Reading a nanobody's interface with an Hpt protein

The starting design is a 119-residue nanobody that sits against a mostly helical surface of an Hpt protein from Sediminispirochaeta. All structures and changes in binding described here are computed, not measured.

Target sequence: MRCMETIIHFDAAESALRLDRETLLMLLDAFFSTREDYIKPIKGAIESRDAEALRSEAHRLKGAANNLRVTKIGTLAQTLEKSSSDADPSLLLSTLEQIEVSFSAGEKELSVLKSEV

Starting nanobody: EVQLVESGGGVVQPGGSLRLSCAASGSIFDSYIAAWYRQAPGKQRELVALIFGDVFIDSADSVKGRFTISRVNAKDTVYLQMNSLRPEDTALYYCYMLFGYDDGADAYWGQGTLVTVSS

Numbering runs sequentially along each chain, not by an antibody scheme. The binder's I33 in CDR1, L47 in the framework, and L50, F52 and F56 in CDR2 cover a hydrophobic patch formed by target M26, L27, A30, F31 and L68. In CDR3, binder Y96, L98, A105 and A107 lie along target L17, L19 and N67. Framework Y37 hydrogen-bonds to target D20 and T23. Each trial makes a substitution in the parent sequence, meaning the best design so far.

Trial 1. How does binding shift, if at all, with I28D?

Prediction: It stays about the same. Neither isoleucine nor aspartate at this CDR1 position keeps a steady contact with the target, so the added charge has no evident partner. The parent sequence is unchanged.

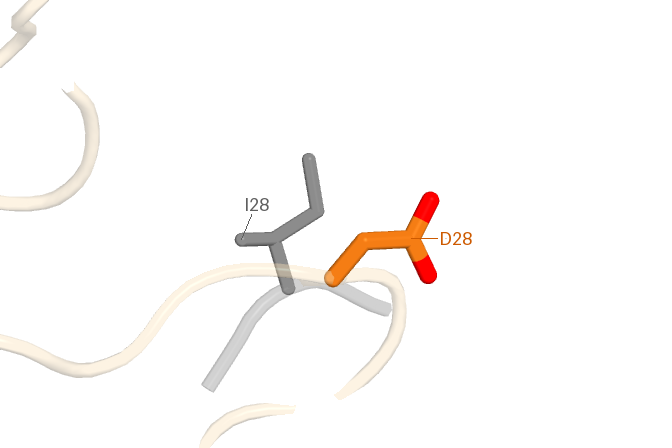
I28D, with no target residue near enough to draw; close-ups show the old side chain in gray, the new one in orange and target residues in blue. Each close-up shows one of several predicted models, with close polar atoms joined by dashes; the description keeps to bonds found in a majority of the models.

Trial 2. Would the A105S variant bind less well than the parent sequence?

Prediction: No, it would bind better. The CDR3 alanine rests against target N67, whereas serine hydrogen-bonds to target R69. A hydroxyl on a very small side chain seems to suit this polar spot. A105S is carried forward.

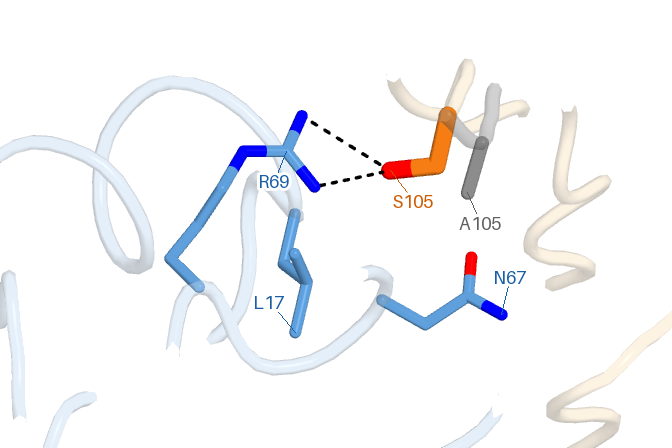
A105S beside target L17, N67 and R69.

Trial 3. Is Y96T worth pursuing for binding?

Prediction: No, it binds worse. Tyrosine at the base of CDR3 hydrogen-bonds to the backbone of target L17 and lies against L19. Threonine also has a hydroxyl but is probably too short to reach, and it makes no lasting contact. The bond from binder S105 to target R69 disappears too. Y96 stays.

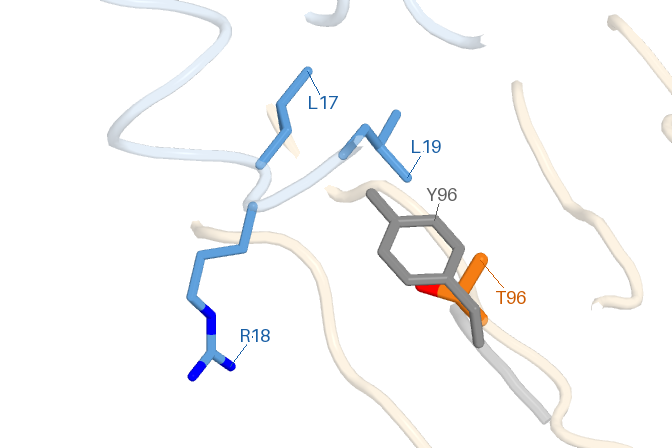
Y96T beside target L17, R18 and L19.

Trial 4. Does Y32H move binding in either direction?

Prediction: It hardly moves. In CDR1, tyrosine lies against target G63 and N67, while histidine only grazes N67. The smaller ring appears adequate despite its lighter contact, but the parent sequence keeps Y32.

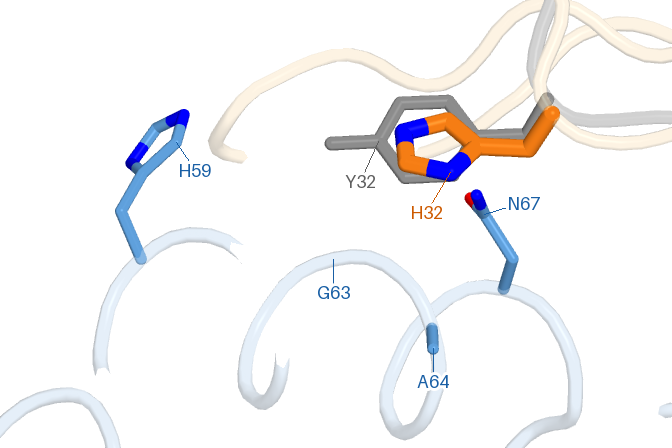
Y32H beside target H59, G63, A64 and N67.

Trial 5. Would S105T weaken binding relative to the parent sequence?

Prediction: Yes, it would. Threonine preserves the hydrogen bond to target R69, so that bond alone is not enough. Elsewhere, binder Y37 loses its bond to target D20, and binder A107 its packing with R18. The extra methyl group may nudge CDR3 out of position. Serine remains.

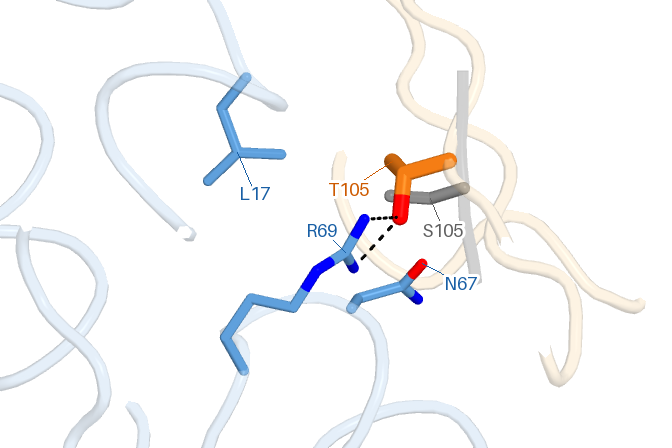
S105T beside target L17, N67 and R69.

Trial 6. Is D54Y a useful substitution for binding?

Prediction: No, it binds worse. The CDR2 aspartate just brushes target R60, and tyrosine finds no stable partner. A loose attraction between opposite charges may be lost, although so faint a contact explains little. D54 is retained.

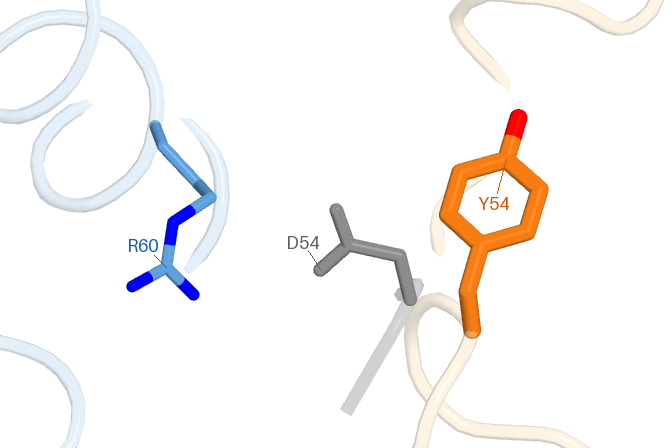
D54Y beside target R60.

Trial 7. Which way, if any, does binding shift with A107M?

Prediction: It shifts sharply downward. The CDR3 alanine nestles against target L17 and R18, and its backbone hydrogen-bonds to R18. Methionine touches target A16 instead, and binder Y37 loses hold of target L19, D20 and T23. The longer side chain probably pushes the binder away from this target loop. A107 stays.

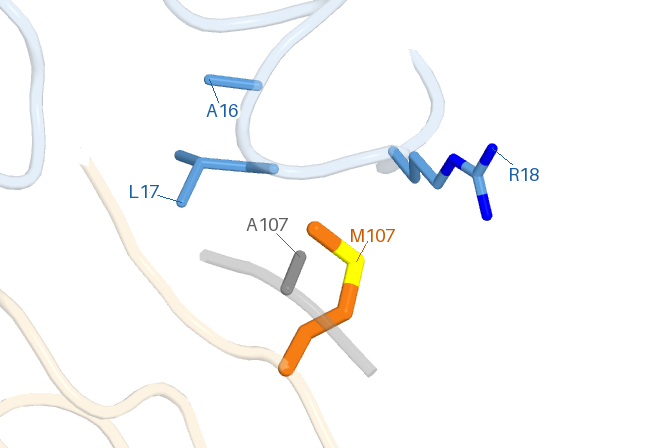
A107M beside target A16, L17 and R18.

Trial 8. Would the L98D variant bind less well than the parent sequence?

Prediction: Yes, less well. Leucine in CDR3 packs against target L17 and N67. Aspartate hydrogen-bonds to N67 but gives up that packing, and a charge beside the nonpolar L17 is likely a poor exchange. The substitution is dropped.

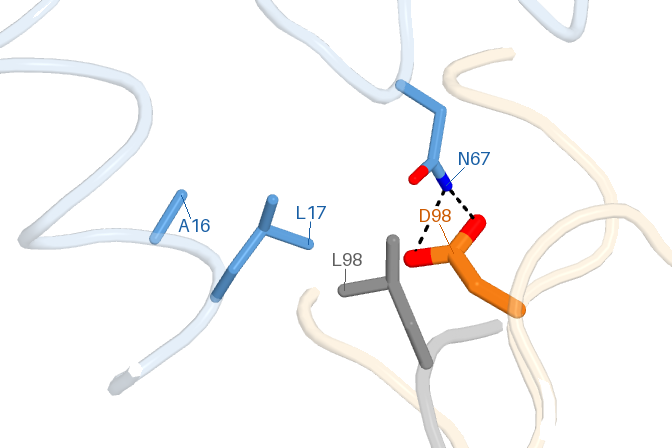
L98D beside target A16, L17 and N67.

Trial 9. Is Y32A worth taking further for binding?

Prediction: No, it binds worse. Alanine loses the tyrosine's contacts with target G63 and N67 and forms no steady replacement. Since histidine is tolerated, this CDR1 position seems to need some bulk, perhaps a flat ring to lie along the helix. Tyrosine remains.

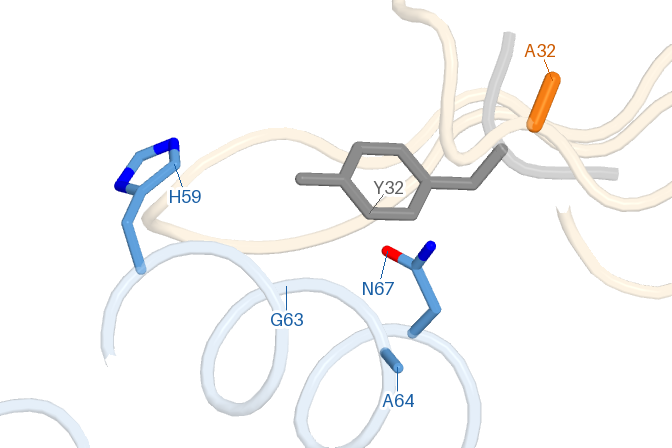
Y32A beside target H59, G63, A64 and N67.

Trial 10. What happens to binding with A107Q?

Prediction: It falls steeply. Alanine fits closely against target L17 and R18, but the glutamine variant has no reliable modelled placement, so its contacts cannot be read. The similar result with methionine suggests that size matters here more than polarity. Alanine is kept.

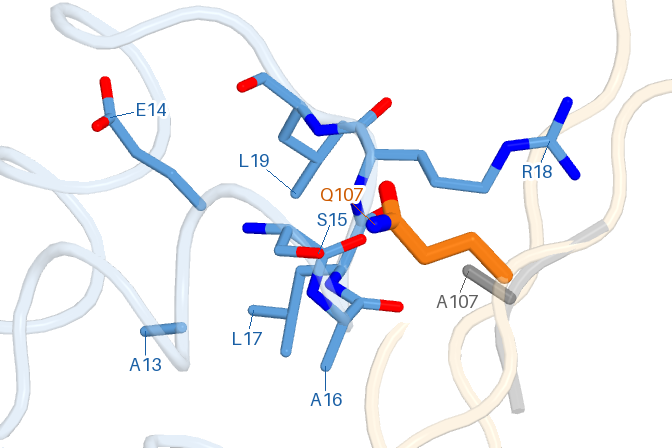
A107Q, laid onto the parent's pose, beside the target stretch from A13 to L19.

Trial 11. Would D102S leave binding weaker than in the parent sequence?

Prediction: Yes, much weaker. This CDR3 aspartate forms a salt bridge with target K62, whereas neutral serine only skims target N66 and R69. Binder F56 and A107 also lose their packing with target A30 and R18, respectively. The charge pair may help set how the whole binder sits. D102 stays.

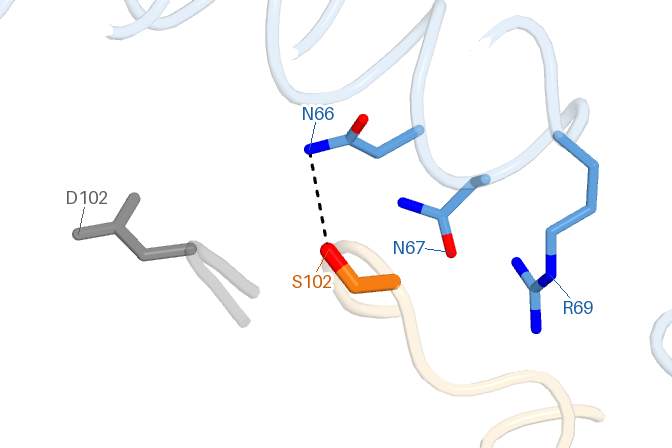
D102S beside target N66, N67 and R69, with the old binder laid onto the new pose.

Trial 12. Is S105R worth pursuing for binding?

Prediction: No, it binds worse. Serine's hydrogen bond to target R69 goes, and arginine settles on no target residue. A long, positive side chain is plausibly unwelcome near another arginine. Together with threonine, it suggests that this position favors a compact partner for R69. S105 is retained.

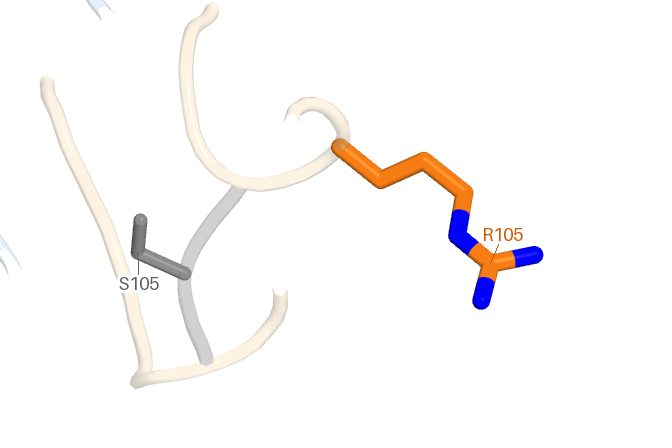
S105R, with the old binder laid onto the new pose and no target residue near enough to draw.

Trial 13. How does binding shift, if at all, with L98F?

Prediction: It shifts strongly upward. Phenylalanine keeps leucine's contacts with target L17 and N67 and extends to A16, probably filling the space more completely. CDR1 engages further as well: binder D30 hydrogen-bonds to target H59, the backbone of binder Y32 bonds to N67, and binder I33 reaches L17. Binder Y37 loses its bonds to target D20 and T23, so these appear dispensable in this arrangement. L98F joins A105S in the parent sequence.

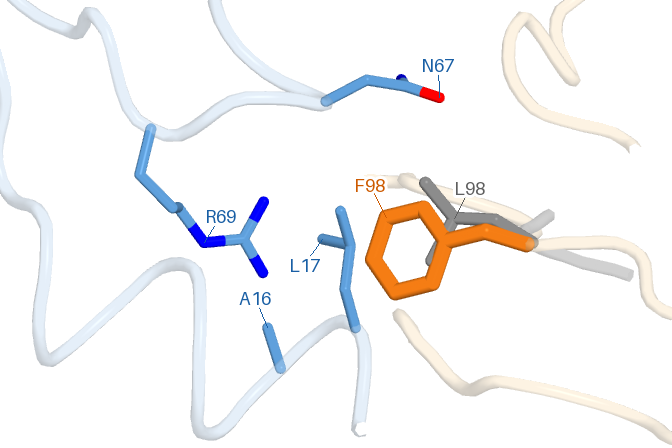
L98F beside target A16, L17, N67 and R69.

Trial 14. Would the F52M variant bind less well than the parent sequence?

Prediction: Yes, less well. The CDR2 phenylalanine sits among target L27, F31, A64 and L68. Methionine holds on to L27 and L68 only, and the hydrogen bonds from CDR1 to target H59 and N67 vanish. A flexible chain seems to fill this hollow less well than a phenyl ring. F52 stays.

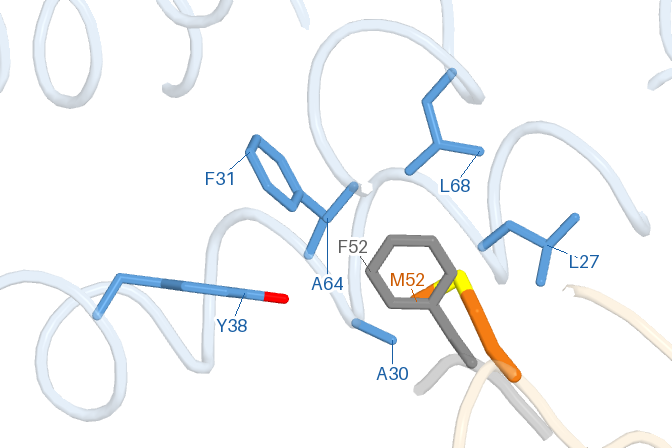
F52M beside target L27, A30, F31, Y38, A64 and L68.

Trial 15. Is I28D worth pursuing now that the parent sequence carries A105S/L98F?

Prediction: No, it binds far worse. Again, neither residue has a steady target contact, but nearby binder D30 and Y32 lose their hydrogen bonds to target H59 and N67. Position 28 may support the shape of CDR1, which could matter more now that these bonds exist. That would fit the neutral result in the first trial, though direct contacts offer no explanation. I28 is kept.

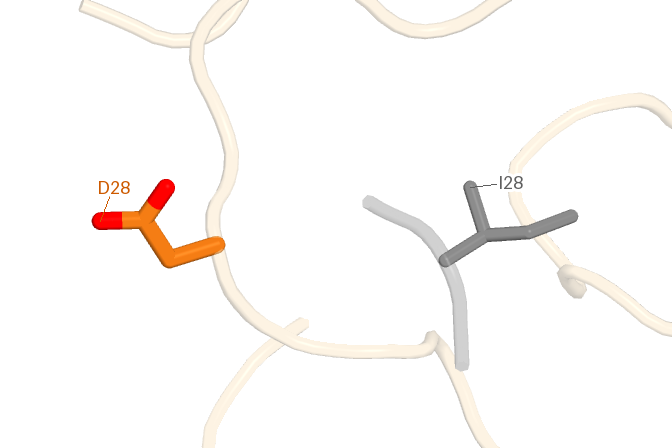
I28D, with the old binder laid onto the new pose and no target residue close enough to show.

Trial 16. Does F52W move binding in either direction?

Prediction: It moves far downward. Tryptophan still touches target L27, F31 and L68, but exchanges A64 for A30. Binder Y37 regains its bonds to target D20 and T23, while CDR1 loses those to H59 and N67. The larger ring system probably shifts the binder, and with the methionine result this points to a hollow well matched to phenylalanine. F52 remains.

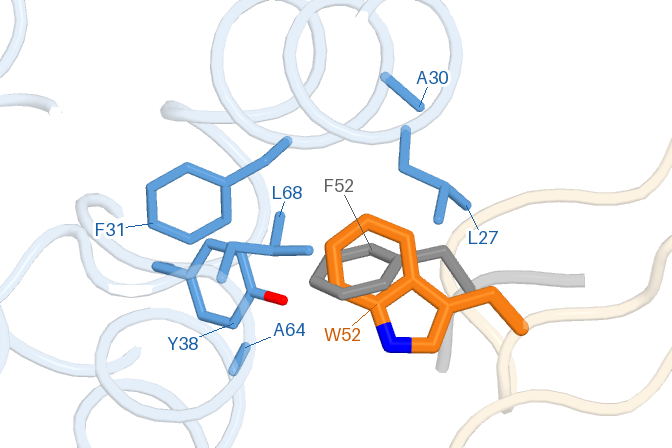
F52W beside target L27, A30, F31, Y38, A64 and L68.

Trial 17. Would F98T weaken binding relative to the parent sequence?

Prediction: Yes, greatly. Threonine hydrogen-bonds to target N67 but abandons the ring's packing against A16, L17 and N67, and the CDR1 bonds to target H59 and N67 are lost again. As with aspartate, a polar contact does not seem to replace nonpolar bulk here. Phenylalanine stays.

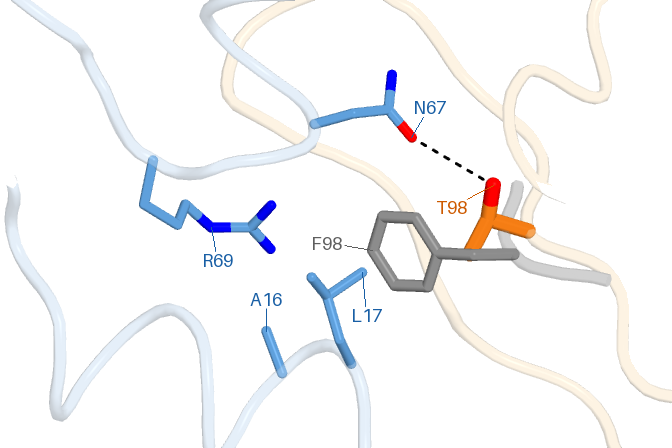
F98T beside target A16, L17, N67 and R69.

Trial 18. Is F98Y worth pursuing for binding?

Prediction: Not for binding, which is about the same. Tyrosine keeps the packing against target A16, L17 and N67 and adds a hydrogen bond to R69, but binder S105 loses its own bond to that arginine. The exchange may simply cancel out. F98 is retained.

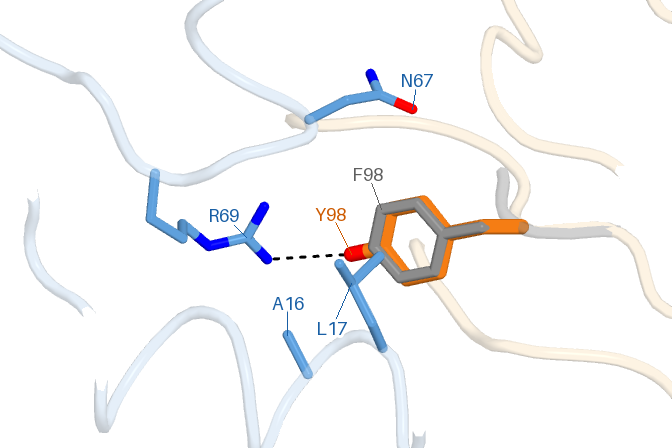
F98Y beside target A16, L17, N67 and R69.

The best design overall is L98F/A105S, which has a confidently modelled interface and is predicted to bind far better than the starting nanobody.

Final nanobody: EVQLVESGGGVVQPGGSLRLSCAASGSIFDSYIAAWYRQAPGKQRELVALIFGDVFIDSADSVKGRFTISRVNAKDTVYLQMNSLRPEDTALYYCYMFFGYDDGSDAYWGQGTLVTVSS

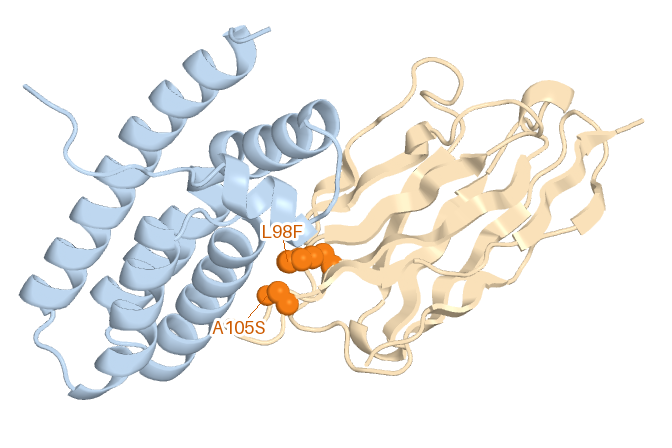
The whole final complex, with the target in pale blue, the binder in pale orange and the side chains of F98 and S105 as orange spheres.

For this target, the predictions favor an aromatic ring at binder position 98 against target A16, L17 and N67, and phenylalanine at 52 among target L27, F31, A64 and L68. Binder I33, L50 and I57 extend the hydrophobic cover around target L27. Position 32 does best with a ring, and Y96 supplies the reach to the backbone of target L17.

Around this core, the predictions favor small residues in CDR3: serine at 105 facing target R69, and alanine at 107. In the final model, binder D30 pairs with target H59, and binder D106 with target R18. Binder I28, D54 and D102 are also worth keeping, although they are not among the final design's steady contacts. The changes to avoid are added bulk at 105 or 107, short polar residues at 96 or 98, alanine at 32, and methionine or tryptophan at 52, especially where a new hydrogen bond comes at the cost of close packing.